Changes to a minibinder against an Rrf2 family regulator

The target is an Rrf2 family transcriptional regulator from Eubacteriales, possibly a single domain of it. Its site is largely helical, with adjoining loops, and mixes hydrophobic and charged side chains.

Target sequence: MKLSTRSRYALEGMLYLAAFGQGGPVPVKEISEATGISTAYLEQIFFLLKKAGLVVTIRGSRGGFLPAKPLSDITAGMVVRAIDGAICPVRCVADPSLCASNRIAVCATRPLWIRVANAISDTLDGMTLESLKNGFLAEREVQKP

Starting minibinder, 80 residues: SDEEEKREEIRKKIPELEKLLKKIEKEKDKKIRRKMARKARVMLFRLMMQKDPPEESERRIEELMKELAELAKKFKKEDD

Structure prediction before any mutation:
């Protein structure tokens, strides 16, 4: 399984909002400058994030994007799902009808992949934007045993 | 080596950012100040995303984040 480029970029954009959005809406051009991601691509990403209820758009000359919820209520898993959909290592976990093997009456490995998918989802959903923002600072302090 | 070159780039950016924050604090023109503050936010974010920064640079980045946040609060009150 691979996180898509779009999901990685969405997480970077949301992290920028988490770090600096308290001062007001953040224009897409500013996020583009900070991340190196094109404005056109960020607009596509933020359209999906808005549809998922993770950001809001503020119109006007001072407009831009803001998180739609408190940072503690937005998880990395929510961001990834908004961009890529279900977090699945193989197709048949997301949809059993997509099983690639017709030779097996019972798929012996599907229970394994369900457990992997759940572990990935649990990990990502345990990581809020607030914890990720604080982790820029806290990770350096917590690394010490 | 590329790793040591990147660590040295990080060390060089810290004084640039410190100088920028001092300029922001002194600037009276709201428009110019906002542009400089945007530049500071962009510089800080790029530094925060670097892998394995020098330990002393990590501490300075954290301090500069706090300083920028305080300046933003100060100017938000003045703009009211």
């Amino acid at each position: 399984m691979k996180l898509s480029t779009r999901s990685r970029y969405a997480l970077e954009g949301m992290l920028y909002l988490a770090a600096f959005g308290q001062g007001g809406p953040v224009p897409v051009k500013e996020i583009s400058e900070a991340t190196g991601i094109s404005t056109a691509y960020l607009e596509q990403i933020f359209f999906l994030l808005k549809k998922a209820g993770l950001v809001v758009t503020i119109r006007g000359s001072r407009g831009g994007f803001l998180p739609a919820k408190p940072l503690s209520d937005i998880t990395a898993g929510m961001v990834v799902r908004a961009i890529d959909g279900a977090i699945c290592p193989v197709r048949c976990v997301a949809d059993p009808s997509l099983c690639a093997s017709n030779r097996i009456a019972v798929c012996a490995t599907r229970p394994l992949w369900i457990r992997v998918a759940n572990a990935i989802s649990d990990t990502l959903d345990g990581m809020t934007l607030e914890s990720l923002k604080n982790g820029f600072l806290a990770e350096r302090e917590v690394q010490k045993p | 080596s590329d790793e040591e070159e990147k660590r040295e780039e990080i060390r060089k950016k810290i004084p640039e950012l410190e100088k920028l924050l001092k300029k922001i604090e002194k600037e009276k023109d709201k428009k110019i100040r906002r542009k400089m503050a945007r530049k500071a936010r962009v510089m800080l974010f790029r530094l925060m995303m670097q892998k394995d920064p020098p330990e002393e640079s990590e501490r300075r980045i954290e301090e500069l984040m706090k300083e920028l946040a305080e300046l933003a609060k100060k100017f938000k009150k003045e703009d009211d």

All structures and binding changes described here are computed predictions, unconfirmed by measurement. The binder meets the target through its second and third helices. Each variant is compared with the baseline, the best design so far, and its changes are kept only where stated.

R46M/M65R replaces binder Arg46, which hydrogen-bonds to the target's Glu33 backbone, and Met65, which lies against target Phe20. The pair is predicted to impair binding. Met46 reaches target Ala34 but loses the hydrogen bond, and Arg65 finds no stable partner. Either loss could be responsible.

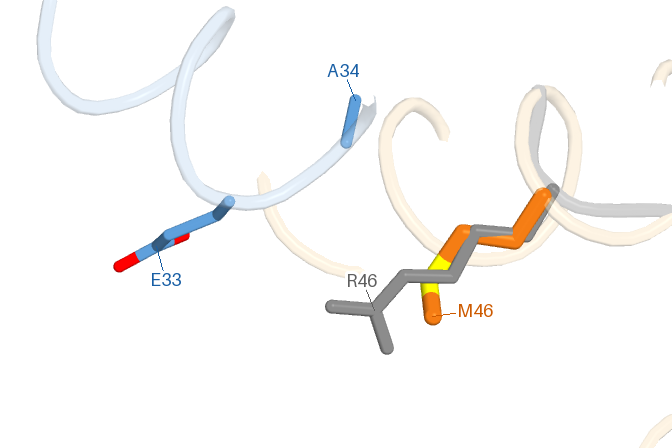
R46M near target Glu33 and Ala34, with the old side chain gray, the new one orange and target residues blue. The close-ups each come from a single predicted structure, whose polar contacts are dashed; the discussion ignores those that don't recur across predictions.

F45W/A69M alters binder Phe45, set among target Leu15, Tyr16, Phe20 and Ala34, and Ala69, which has no lasting contact. According to the prediction, the binder holds the target better, and this variant becomes the baseline. Trp45 leaves Phe20, adds target Glu12 and Phe136, and hydrogen-bonds to Glu12. Met69 grazes target Leu137, which binder Met48 now also touches. The larger ring with its NH donor plausibly suits this partly polar pocket, though neither change is tested alone.

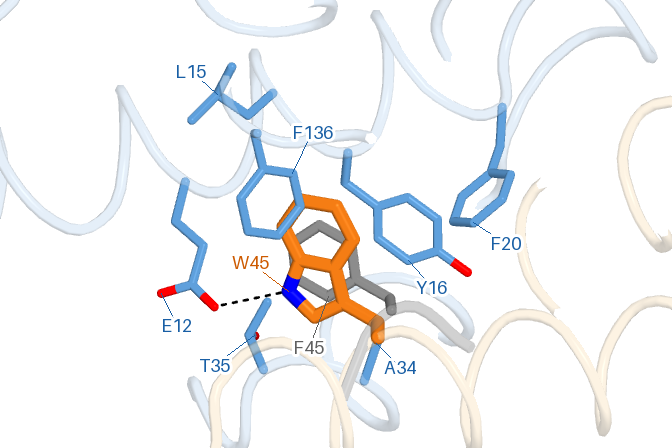
F45W with target Glu12, Leu15, Tyr16, Phe20, Ala34, Thr35 and Phe136.

V42Y/R46Y replaces binder Val42, resting on target Glu33 and Ala34, and Arg46, bonded to the Glu33 backbone. The predicted effect is much weaker binding. Tyr42 keeps only Ala34, Tyr46 has no steady contact, and the binder shifts, breaking Trp45's bond to target Glu12. Two bulky rings may be too much for this stretch of the site.

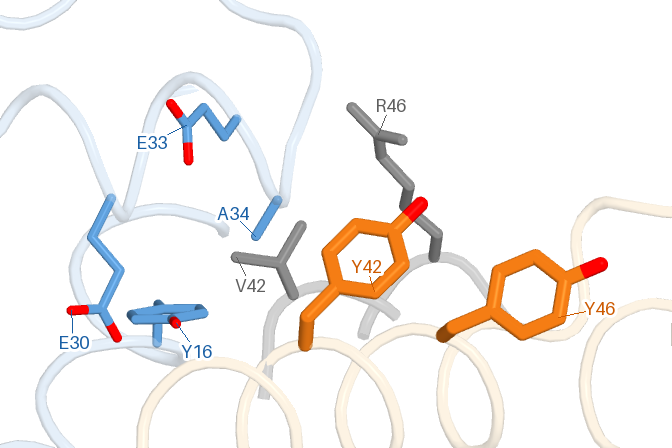
V42Y/R46Y with target Tyr16, Glu30, Glu33 and Ala34.

M48Y changes a binder methionine that touches target Phe136 and Leu137. It is predicted to be binding-neutral. Tyr48 hydrogen-bonds to the Phe136 backbone and trades Leu137 for target Arg140, which binder Gln50 and Glu62 also engage. The added contacts bring no evident benefit.

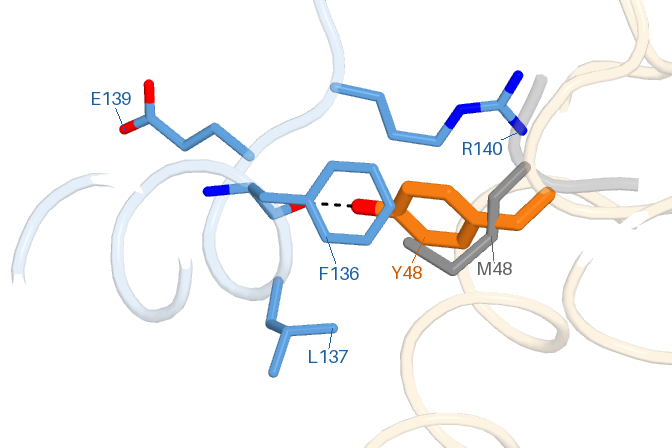
M48Y with target Phe136, Leu137, Glu139 and Arg140.

M48L puts a branched side chain in place of the same methionine. It is expected to make no difference to binding. Leu48 keeps target Phe136, loses Leu137 and forms a backbone hydrogen bond to Arg140. All three residues tried here cover Phe136, which may be all the position requires.

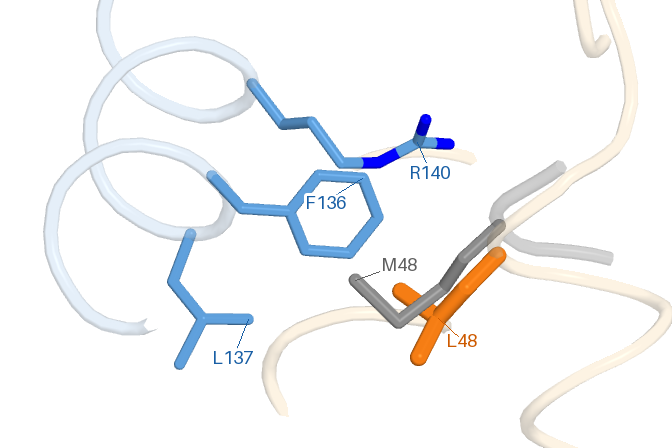
M48L with target Phe136, Leu137 and Arg140.

E63M/K66N alters two third-helix binder residues without steady target contacts. The prediction leaves the binder no better or worse at holding the target. Neither replacement finds a partner, consistent with that result, and binder Met48 slips off target Leu137 at no apparent cost.

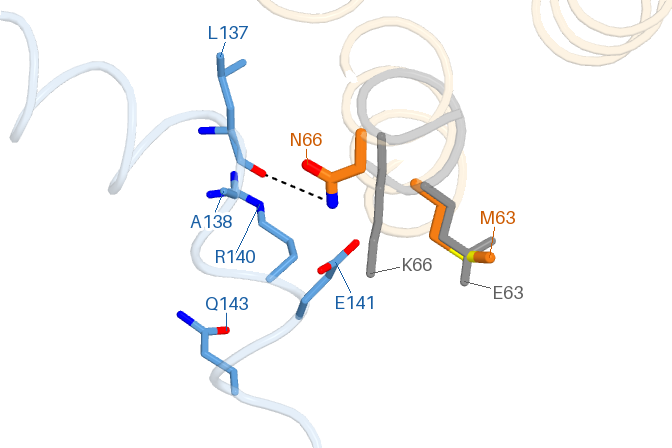
E63M/K66N with target Leu137, Ala138, Arg140, Glu141 and Gln143.

R38K/R46F replaces binder Arg38, which touches target Glu30 and forms a salt bridge with Glu33, and Arg46, bonded to the Glu33 backbone. Binding is predicted to get weaker. Lys38 preserves both interactions, whereas Phe46 makes no stable contact. This points to position 46, where a ring cannot replace a hydrogen-bond donor, without isolating it.

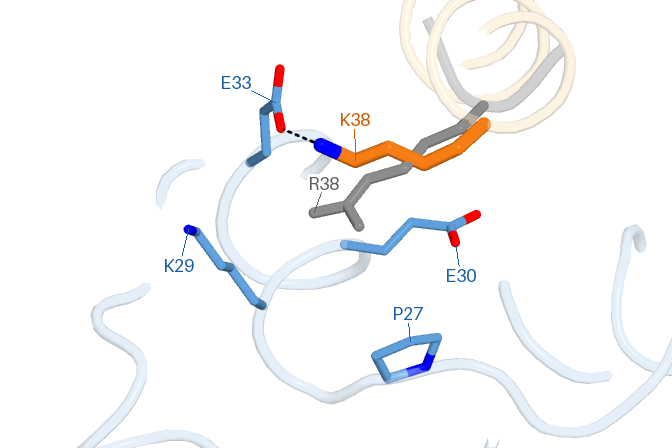
R38K with target Pro27, Lys29, Glu30 and Glu33.

R59Y/M65L changes binder Arg59, which has no steady contact, and Met65, now against target Phe20 and Leu137. The pair is computed to be binding-neutral. Tyr59 stays unengaged, while Leu65 keeps both partners and adds target Phe136, as binder Met48 loses Leu137. Leucine appears to be an adequate hydrophobic substitute.

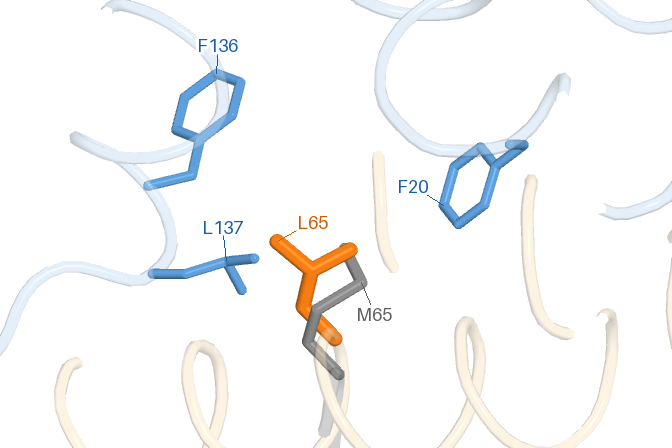
M65L with target Phe20, Phe136 and Leu137.

R41K/R46K shortens binder Arg41, which lies on target Phe20 and pairs with Glu30, and Arg46, bonded to the Glu33 backbone. This is predicted to improve binding, and both lysines enter the baseline. Lys41 keeps Phe20 and the salt bridge while fitting closer against Glu30. Lys46 exchanges the hydrogen bond for contact with target Ala34, so that bond is evidently dispensable. Slimmer side chains that retain positive charge may suit this acidic surface.

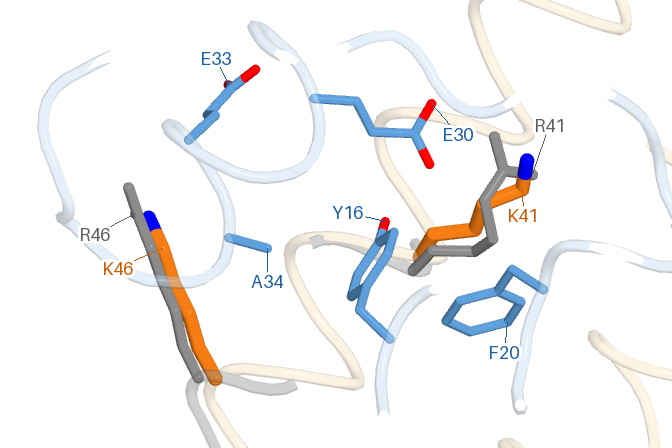
R41K/R46K with target Tyr16, Phe20, Glu30, Glu33 and Ala34.

L47Y/M65F replaces binder Leu47, which has no steady contact, and Met65, on target Phe20 and Leu137. According to the prediction, the binder holds the target less well. Tyr47 only brushes target Arg140, and Phe65 adds Ala19. However, binder Trp45 gains Phe20 while losing Phe136 and its bond to Glu12, and Met48 loses Leu137. The added bulk may unseat the tryptophan.

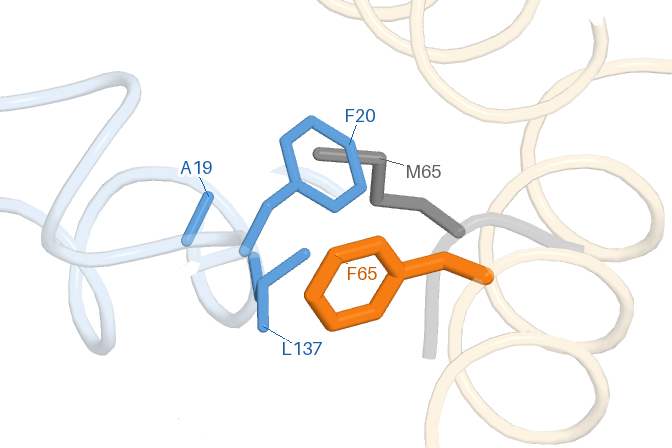
M65F with target Ala19, Phe20 and Leu137.

E62R reverses the charge of a binder residue touching target Leu137. The predicted effect is stronger binding, and the change joins the baseline. The new arginine lies along target Leu137 and Ala138 and hydrogen-bonds to the backbones of Phe136 and Ala138. Its reach and its ability to donate bonds to backbone carbonyls seem to outweigh the nearby positive charge of target Arg140 and binder Met48's loss of Leu137.

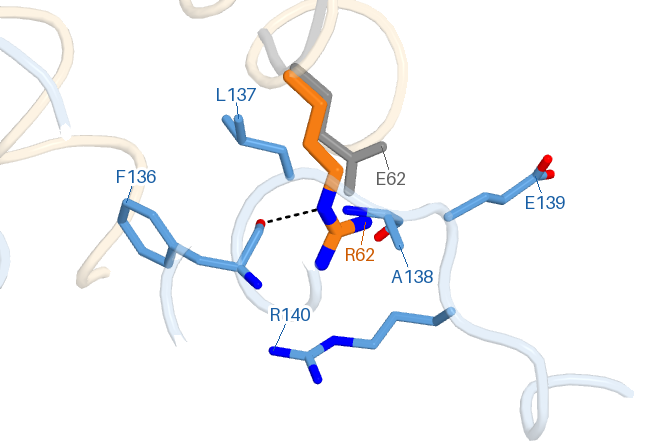
E62R with target Phe136, Leu137, Ala138, Glu139 and Arg140.

R34Y/E55K changes binder Arg34, which sits against the like-charged Arg62 of the target, and Glu55, which has no steady contact. The pair is predicted to be binding-neutral. Tyr34 barely reaches target Pro27, Glu30 and Arg62, Lys55 stays free, and binder Arg38 loses a hydrogen bond to the target's Lys29 backbone. Any relief of repulsion may be small or offset.

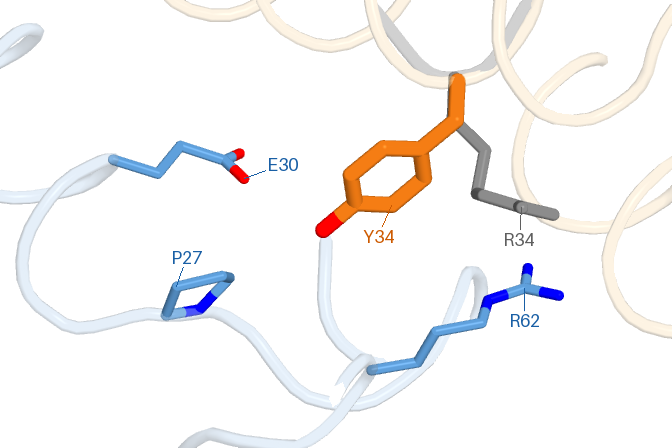
R34Y with target Pro27, Glu30 and Arg62.

R38S removes a binder arginine that bonds to the target's Lys29 backbone, touches Lys29 and Glu30, and pairs with Glu33. It makes no difference to predicted binding. Ser38 offers just a hydrogen bond to Glu30. The arginine's contacts thus seem replaceable, which further implicates Phe46 in the predicted loss with R38K/R46F.

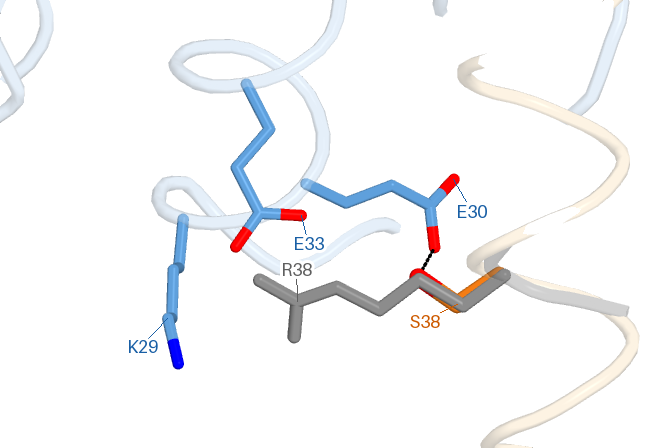
R38S with target Lys29, Glu30 and Glu33.

E58Q neutralizes binder Glu58, the salt-bridge partner of target Arg140. The modelled binder holds the target about as well as before. Gln58 has no stable contact, binder Lys46 leaves target Ala34, and binder Arg62 loses its bond to the Phe136 backbone. The contacts do not explain why these losses are tolerated.

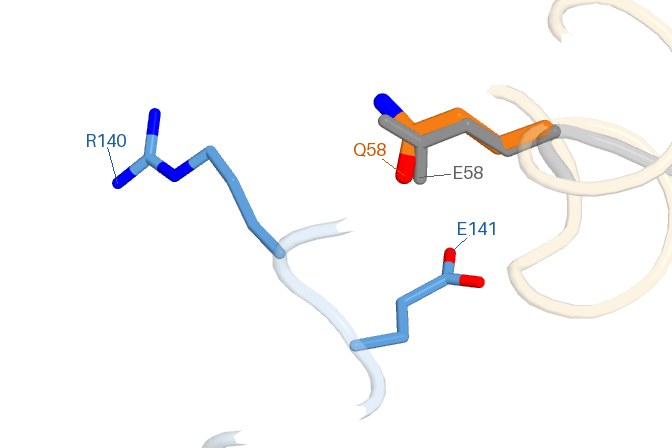
E58Q with target Arg140 and Glu141.

V42R/K66M replaces binder Val42, on target Glu33 and Ala34, and Lys66, now touching target Leu137. Binding is expected to be neither stronger nor weaker. Both replacements keep those contacts, Arg42 adds a salt bridge with Glu33, and binder Trp45 gains target Phe20 and Thr35. Meanwhile, binder Arg38 leaves Lys29 and Lys46 leaves Ala34, so gains and losses may cancel.

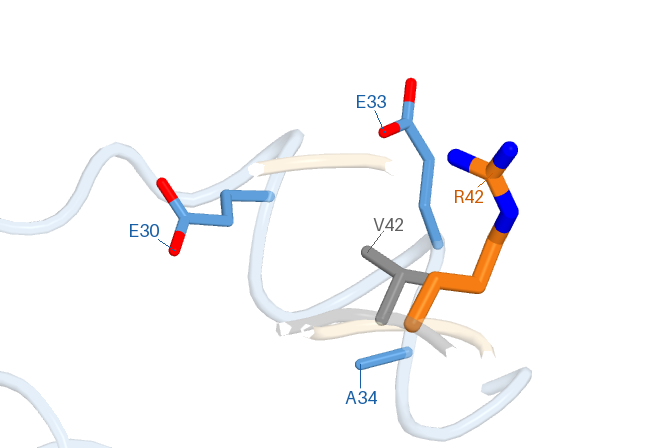
V42R with target Glu30, Glu33 and Ala34.

K41R/L68A restores arginine in place of binder Lys41, which touches target Phe20 and pairs with Glu30, and trims Leu68, also on Phe20. The pair is binding-neutral in the prediction. Arg41 keeps both interactions, Ala68 scarcely reaches Phe20, and binder Arg38 leaves target Lys29. This hints that Lys46 mattered more than Lys41 earlier, although the accompanying L68A prevents a clean comparison.

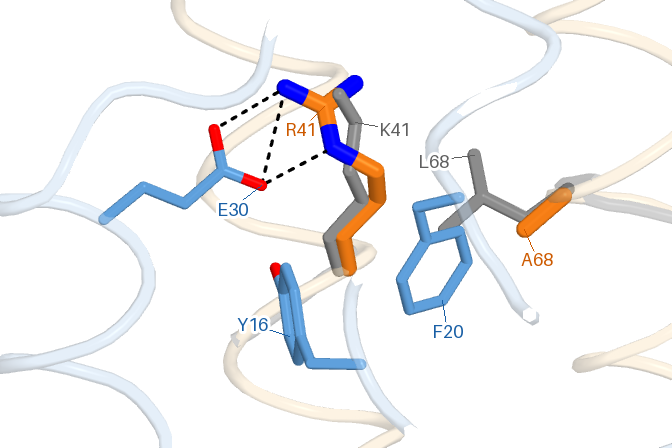
K41R/L68A with target Tyr16, Phe20 and Glu30.

The best design overall carries R41K/F45W/R46K/E62R/A69M. It is predicted to bind far better than the starting design, and its interface is modelled with confidence.

Final sequence: SDEEEKREEIRKKIPELEKLLKKIEKEKDKKIRRKMARKAKVMLWKLMMQKDPPEESERRIRELMKELMELAKKFKKEDD

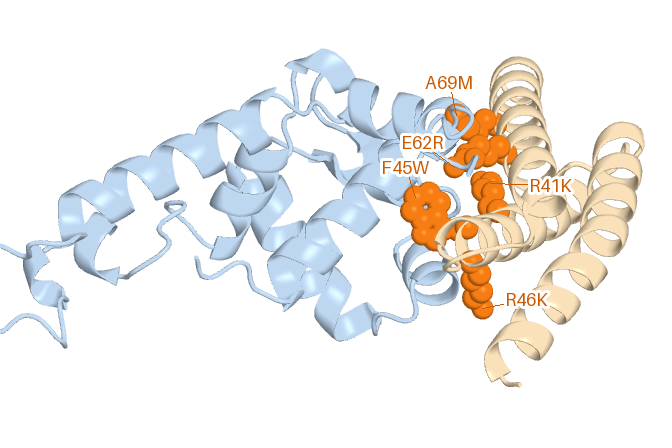
The final complex, with the target pale blue, the binder pale orange and side chains that differ from the start as orange spheres.

The predictions favor a hydrophobic center with polar, mostly basic flanks. At binder position 45 they favor tryptophan, spanning target Leu15, Tyr16, Ala34 and Phe136 and bonding to Glu12. Methionines at 65 and 69 cover target Phe20 and Leu137, with leucine acceptable at 65, while methionine, leucine or tyrosine at 48 covers Phe136. Lysine or arginine at 41 meets target Glu30, and lysine at 46 lies beside Ala34. Arginine at 62, the only predicted gain from a single change, engages the target backbone at Phe136 and Ala138.

Positions 34, 38 and 58 appear tolerant, and extra salt bridges do not reliably improve predicted binding. The predictions disfavor variants with aromatic residues at 42, 46, 47 or 65, methionine at 46 or arginine at 65, although each was tested only within a pair. They also argue against disturbing Trp45, whose bond to target Glu12 disappears in two of the variants predicted to bind more weakly.